# Side-chain changes in a minibinder against a DUF7793 protein

The target was a DUF7793 domain-containing protein from an unclassified Arthrobacter.

Target sequence: MSLKAVRGVEESEVLIGETKGTIGLAAGILHLRWAPGQSINEEDALAAMTAARKICGSQRYPLLVTLAAPVWLSCRARKVLTRPGPATRIALLGSSPVDAVMAKFFLAGNSLPCPARYFTSADKAAAWRRDMAR

Starting binder sequence: METKREQAERVIRRLDRLPSDDEELFKAMQFLGAEFLTIIDRYDPAKVEAAMDLVLFYLLKMNGGDVPVPAEEFADDLRRELRELIASD

Modelled complex:
Amino acid sequence: MSLKAVRGVEESEVLIGETKGTIGLAAGILHLRWAPGQSINEEDALAAMTAARKICGSQRYPLLVTLAAPVWLSCRARKVLTRPGPATRIALLGSSPVDAVMAKFFLAGNSLPCPARYFTSADKAAAWRRDMAR
Amino acid sequence: METKREQAERVIRRLDRLPSDDEELFKAMQFLGAEFLTIIDRYDPAKVEAAMDLVLFYLLKMNGGDVPVPAEEFADDLRRELRELIASD
């Protein structure tokens, strides 16, 4: 049972660090949105993972991460975000060179717990995501 | 109205005043790398992919646990690239 899965789409968006972003489940897709210009530390990453697990319960869903130029991601935050979690796939959606570098930084290094890719096209992200959603 | 030179020089000045604490240093280099990319994207977009590779390379090196040495090298590369940008006619 997710944190607020008493209704369908958009029934539960959980704030991360008051102003740093949101995470929620809508139409079978887990959505993580970082607010512009935020610094993401270990505590923020742990809060996002905790919220994701509560929202998803025993189920797993494709994850869409919308980037809005977060410019700082600590080493410890990255390690938390690459732990096994409720995502079946991770699509990172961004538009700027900063978004692309931060996404590549997140995706590089040690193995991720699921397939993950960066996109600049919402349509391509949705198409790749649909291959897992039936 | 800030010029190309003024924007680049502002970043260079911040590169000259980096924190000594490793976590604050890595944080500063991420922000300065982002400002560098913004400047390149605006004033020399043909170099954006190379600039992204440069920034990513150093972020990965610093993430490996040794921050001061890669941060100094990154700052040197950023200064050089920004000075080259200023010098182009």

Every structure and binding outcome here was computed, and none was measured.

## M52K+F57K

Both changes were in the binder's helix 3, where M52 lay against target P97 and V101 and F57 had no consistent target contact. With M52K+F57K in place, the target was predicted to be engaged about as well as by the starting design, which remained the baseline.

K52 still touched P97 and V101, although its charge sat near the target's similarly charged K104. Lysine's long, unbranched stem could probably stand in for methionine.

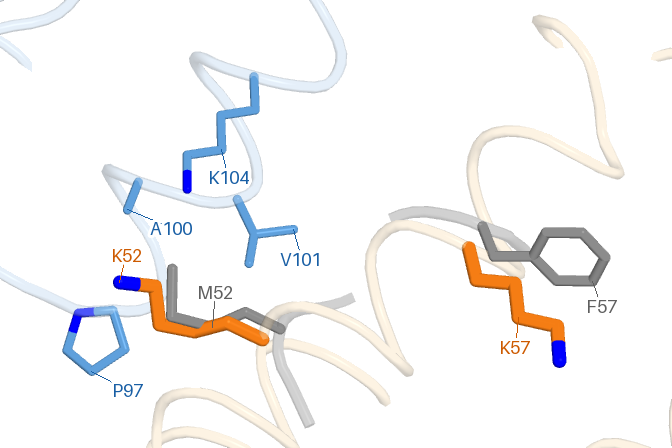
M52K+F57K, with old side chains in gray, new ones in orange, and target P97, A100, V101 and K104 in blue. The close-ups each come from a single predicted structure, whose polar contacts are dashed; the description keeps to bonds found in a majority of the models.

## Q7A+E73Q

Neither Q7, in the binder's helix 1, nor E73, in its helix 4, made lasting contact with the target. The summary for Q7A+E73Q was a predicted improvement, and this variant became the baseline.

A7 and Q73 stayed off the interface too, so their contacts did not explain the gain. An indirect effect through helix stability or net charge was possible, but neither change was tested alone.

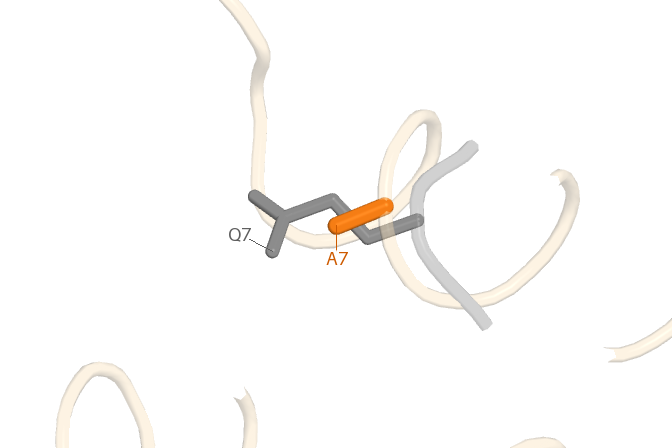
Q7A, with no target residue near enough to be drawn.

## E23N+N63F

In the new baseline, binder E23 in helix 2 only grazed target W72, while N63 in helix 3 rested against target F105. For E23N+N63F, predicted binding was lower, and the pair was dropped.

N23 had no stable partner, F63 reached target C75 and R78 as well as F105, and binder L37 lost target P97. The added ring may have disturbed how the helices sat, though losing the glutamate could equally have been responsible.

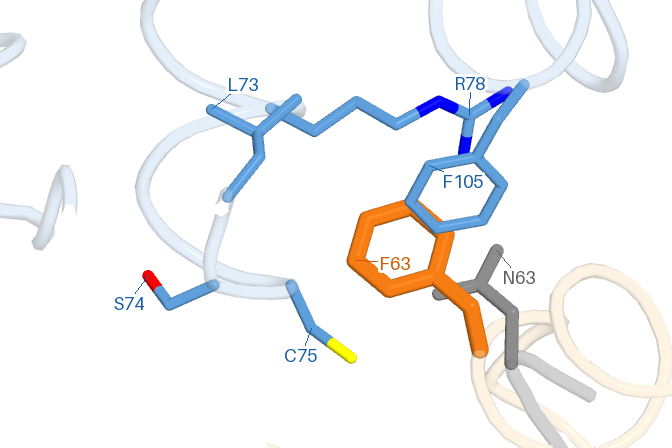
N63F beside target C75, R78 and F105.

## L60Y

The binder's L60, in helix 3, leaned on target F105 and A108. If L60Y were made, binding would probably be compromised, according to the prediction, so leucine stayed.

Y60 kept the same partners, but binder V55 came away from target V101. A larger, partly polar ring may have fitted this hydrophobic spot only at the expense of packing further along the helix.

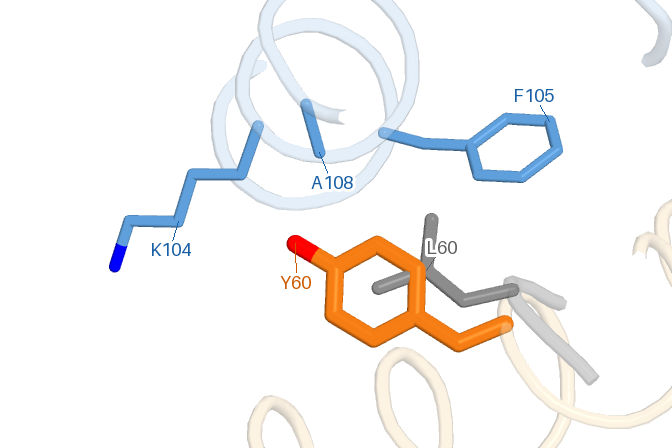
L60Y with target K104, F105 and A108.

## K27W

K27, in the binder's helix 2, lay against target W72. With K27W in place, the modelled engagement was worse than the baseline's, and the change was discarded.

W27 spread over target S39, W72, L73 and S74, and binder N63 picked up target C75. However, binder F31 lost target V71, and binder L37 lost target P97. The tryptophan seemed to gain its local contacts by loosening hydrophobic ones elsewhere on helix 2.

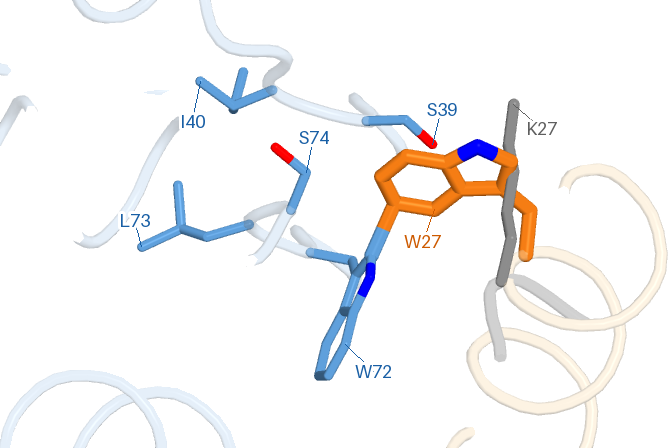
K27W among target S39, I40, W72, L73 and S74.

## M52L

Binder M52 spanned target P97 and V101 from helix 3. In summary, M52L was a predicted setback, and methionine was retained.

L52 touched V101 but no longer reached P97, and a new contact between binder L56 and target V101 did not make up for it. Since lysine had kept both partners in a neutral variant, reach and flexibility probably mattered more here than hydrophobicity alone. Leucine is shorter than either, and branched.

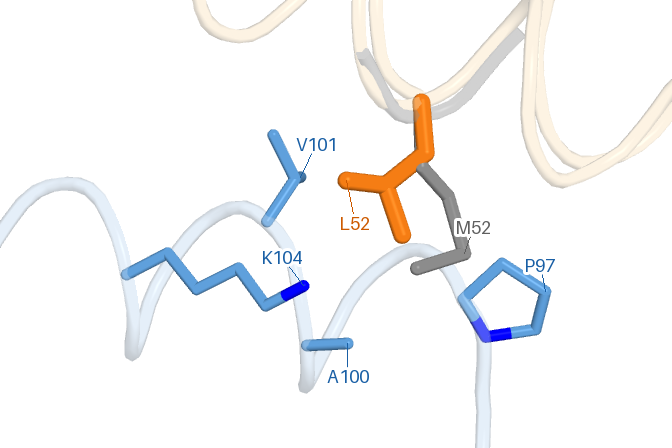
M52L with target P97, A100, V101 and K104.

## L37K

L37, in the binder's helix 2, sat against target P97, V98 and V101. For L37K, computed binding was far lower, and the baseline stood.

The variant could not be placed reliably on the target, so there were no new contacts to interpret. The likely problem was putting a charge against a nonpolar patch, where it would shed water and find no partner.

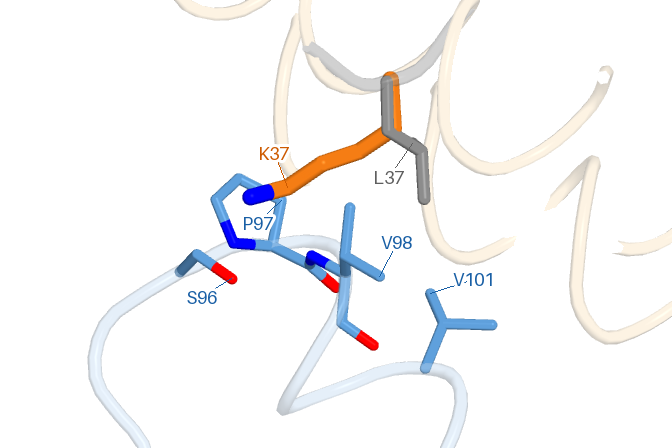
L37K laid onto the earlier design's pose, with target S96, P97, V98 and V101.

## K27G+F31N

Binder K27 and F31, a turn apart on helix 2, both touched target W72, and F31 also met target V71. Were K27G+F31N made, binding would be expected to suffer, so neither change was kept.

G27 had no persistent contact, N31 merely brushed target S39 and W72, and binder L37 lost target P97. Stripping the cover from W72 was a plausible cause, and glycine may also have weakened the helix. The two changes' shares could not be separated.

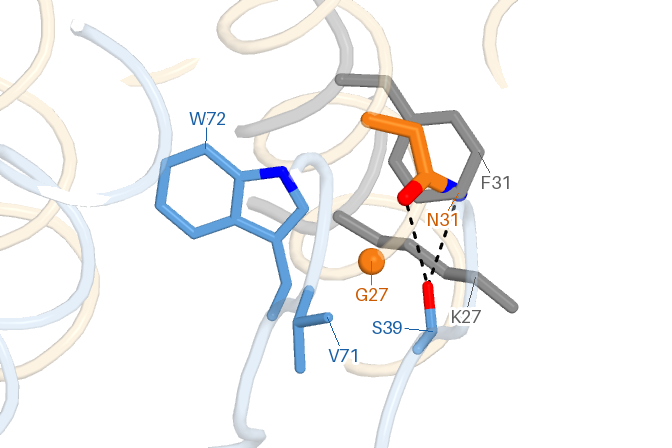
K27G+F31N with target S39, V71 and W72.

## L37W

This change put tryptophan where the binder's L37 met target P97, V98 and V101. With L37W in place, the target was predicted to be engaged far worse than by the baseline, which was kept.

The binder shifted, leaving W37 against target A100. Binder Q30, M52 and N63 gained target M102, K104 and C75, respectively, but binder F31 lost target V71, and binder D41 and V48 both left target P97. The indole was probably too big for leucine's space.

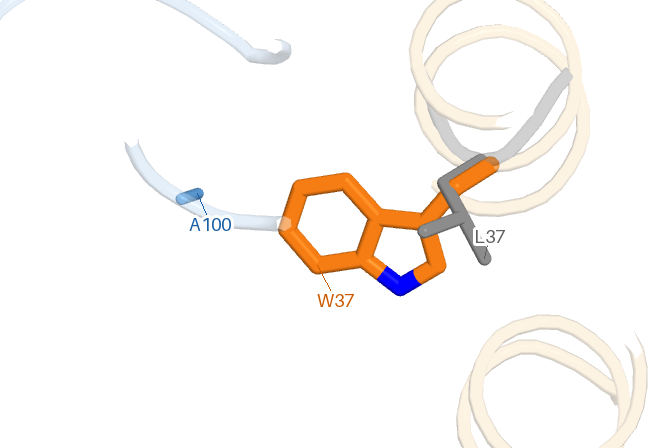
L37W near target A100, with the old binder laid onto the new pose.

## N63E

The binder's N63 touched target F105 from helix 3. The summary for N63E was a neutral change in predicted binding, and it was not carried forward.

E63 held on to F105 and formed a salt bridge with target R78. Surface salt bridges often barely repay the cost of taking their charges partly out of water, which may explain why this one brought no clear benefit.

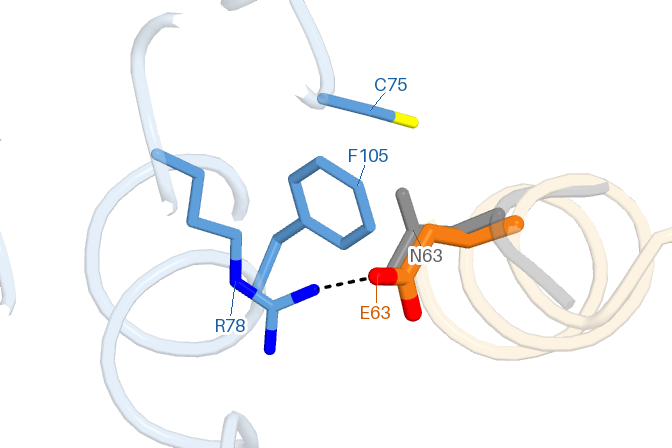
N63E with target C75, R78 and F105.

## L56F

L56, in the binder's helix 3, nestled against target K104 and F105. For L56F, modelled binding was lower, so the baseline kept leucine.

F56 added target A108 to those partners, but binder L60 lost target F105, and binder L37 lost target P97. The ring probably crowded out its neighbor one turn along the helix.

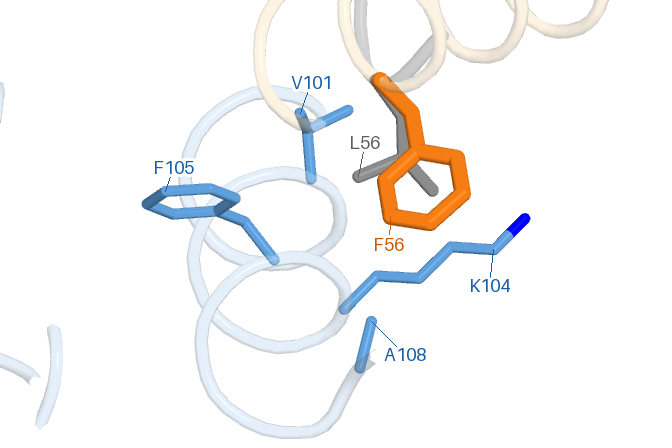
L56F with target V101, K104, F105 and A108.

## D41N+M52L

Binder D41 in helix 2 and M52 in helix 3 both touched target P97, with M52 also reaching target V101. If D41N+M52L were made, binding would be expected to be severely compromised, and the pair was rejected.

N41 still met P97, while L52 only skimmed target P97, A100, V101 and K104. Binder L56 again gained V101. Because M52L alone had cost less, D41N probably added to the damage in this combination, although its own contact did not show why.

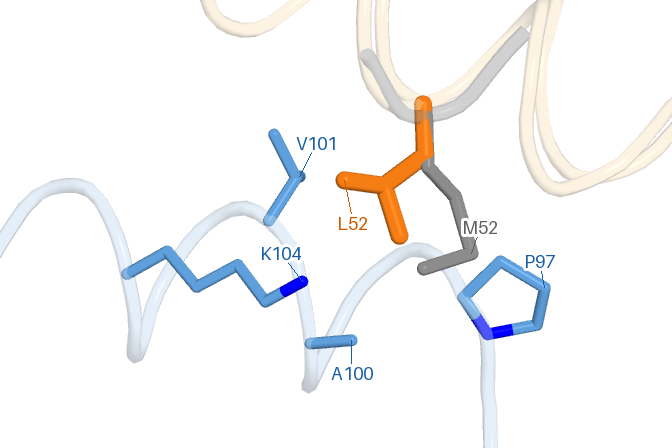
M52L from the paired variant, with target P97, A100, V101 and K104.

## L60E

Here glutamate replaced the binder's L60, the helix 3 residue covering target F105 and A108. With L60E in place, computed engagement of the target was poorer than the baseline's, and the change was dropped.

E60 still touched F105 but lost A108. A carboxylate probably made a poor neighbor for these nonpolar side chains. Taken with L60Y, this suggested a preference for a medium-sized hydrophobic residue.

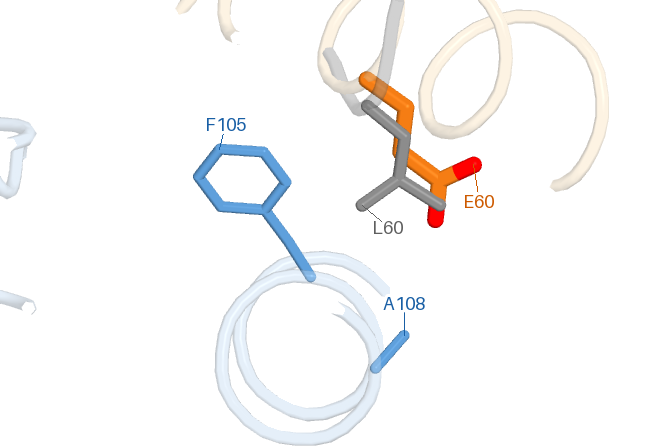
L60E beside target F105 and A108.

## L56E

Binder L56, lying against target K104 and F105, was changed to glutamate. In summary, L56E was a setback for predicted binding, and the baseline did not change.

E56 touched K104 without forming a salt bridge, and it lost F105. The nearby positive charge apparently could not compensate for giving up the aromatic contact. As phenylalanine had also fared worse, both size and nonpolar character seemed to count here.

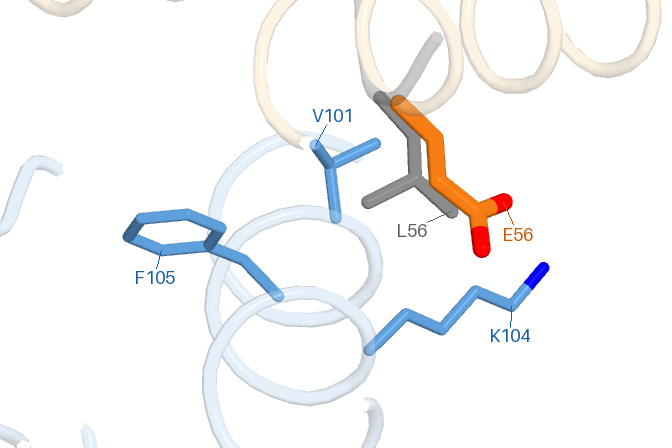
L56E with target V101, K104 and F105.

## Q30T

Q30, in the binder's helix 2, rested on target W72 and hydrogen-bonded to the backbone of target L73. For Q30T, predicted binding was higher, and it joined Q7A+E73Q in the baseline.

T30 gave up that hydrogen bond, kept W72 and gained target M102. Binder K27 now hydrogen-bonded to target S39, and binder F31 reached target G37 and P70, although binder L37 lost target P97. The shorter side chain probably let this stretch of helix settle closer. Evidently, losing the contact between L37 and P97 did not by itself spoil a variant.

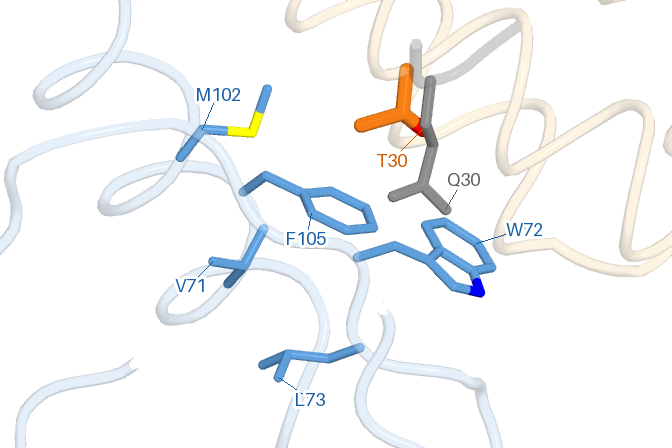
Q30T with target V71, W72, L73, M102 and F105.

## L37Y+L56Y

Binder L37 now touched target V98 and V101 from helix 2, while L56 met target K104 and F105 from helix 3. Were L37Y+L56Y made, binding would be expected to fall sharply, so both leucines stayed.

No trustworthy bound arrangement emerged. Aromatic replacements had already fared poorly at each position, so excess bulk was a reasonable explanation, but neither tyrosine could be singled out.

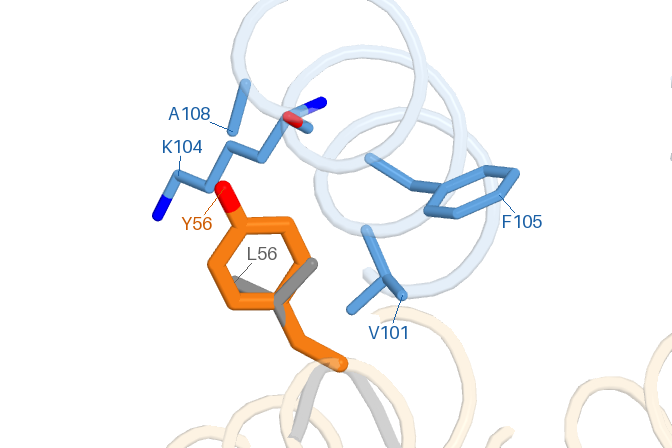
L56Y laid onto the earlier design's pose, with target V101, K104, F105 and A108.

## K27A

In this baseline, the binder's K27 lay along target W72 and hydrogen-bonded to target S39. With K27A in place, the target was predicted to be engaged far less well, and lysine was retained.

A27 still touched W72, but the hydrogen bond was gone, and binder F31 lost target G37, V71 and W72. Lysine seemed to help seat this whole part of helix 2, with a stem for the indole and a polar tip for the serine.

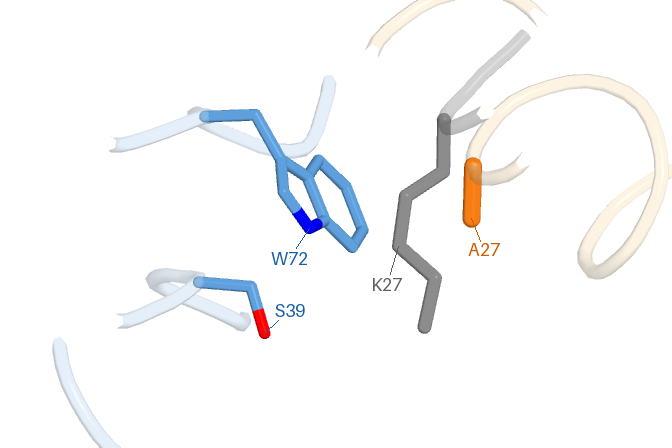
K27A beside target S39 and W72.

## V55I+L59I

On the binder's helix 3, V55 touched target V101, and L59 sat against target M102 and F105. The summary for V55I+L59I was a large predicted setback, and neither change was adopted.

I55 kept V101, but I59 retained only F105. Binder K27, T30 and F31 lost their links to target S39, M102 and V71, respectively, while binder L37 gained target P97 and binder N63 gained target C75. Modest shape changes apparently carried across to helix 2, though either isoleucine could have been the cause.

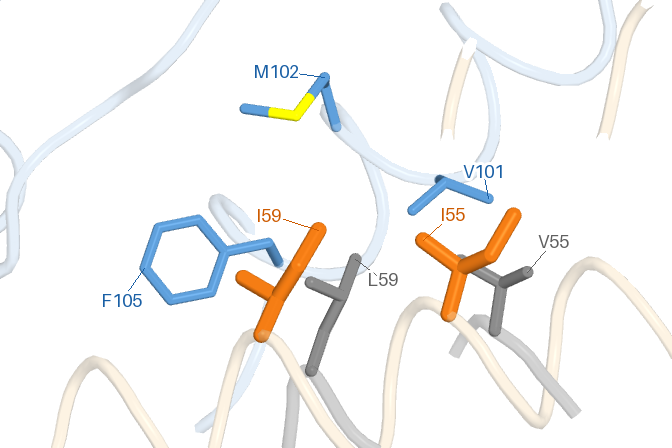
V55I+L59I with target V101, M102 and F105.

## F31W+L56F

Binder F31 in helix 2 covered target G37, P70, V71 and W72, and L56 in helix 3 touched target K104 and F105. For F31W+L56F, computed binding was lower, leaving the baseline as it was.

W31 kept the same partners, and F56 again added target A108. L56F had been unfavorable alone on the previous baseline and might account for the loss, so the effect of F31W remained uncertain.

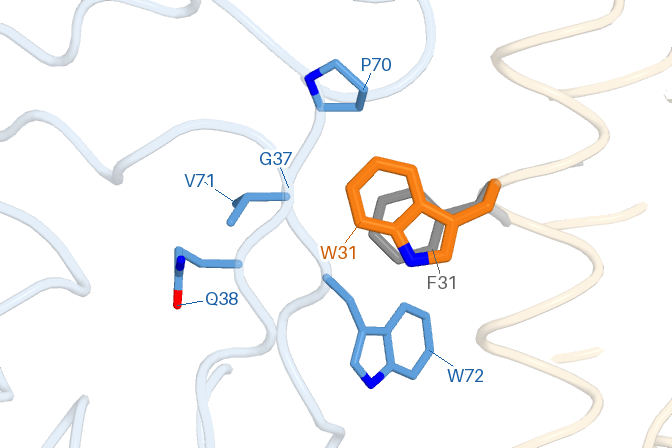
F31W with target G37, Q38, P70, V71 and W72.

## The resulting design

The best design overall carried Q7A+Q30T+E73Q. It was predicted to bind far better than the starting design, with a confidently modelled interface.

Final sequence: METKREAAERVIRRLDRLPSDDEELFKAMTFLGAEFLTIIDRYDPAKVEAAMDLVLFYLLKMNGGDVPVPAEQFADDLRRELRELIASD

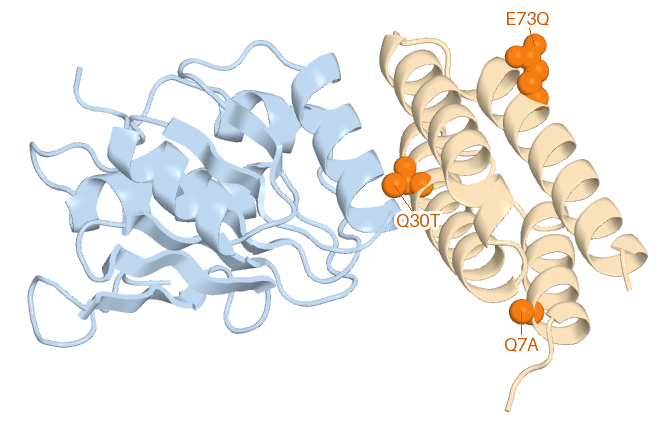
The final complex, with the target in pale blue, the binder in pale orange, and the Q7A+Q30T+E73Q side chains as orange spheres.

## What this target wants from a binder

The predictions favored a closely fitted, mostly hydrophobic face on binder helices 2 and 3. Around target W72, that meant binder F26, a compact threonine at 30 that also reached target M102, phenylalanine at 31, and lysine at 27 for the hydrogen bond to target S39.

Along the target's helical surface from P97 to F105, they favored moderate aliphatic side chains on the binder: leucine at 37, 56, 59 and 60, and valine at 55. Binder position 37 was especially sensitive, with every variant that altered it predicted to be far worse. Near target P97, binder position 52 did best with a long, unbranched chain, alongside the untested V48 and a D41 that seemed worth keeping. Binder position 63, near target R78, accepted asparagine or glutamate.

The predictions argued against aromatics or the tested charges at binder positions 37, 56 and 60, against shrinking or enlarging K27, and against isoleucine at 55 and 59 together. They tended to favor side chains that let their neighbors stay seated, even over ones that touched more of the target themselves.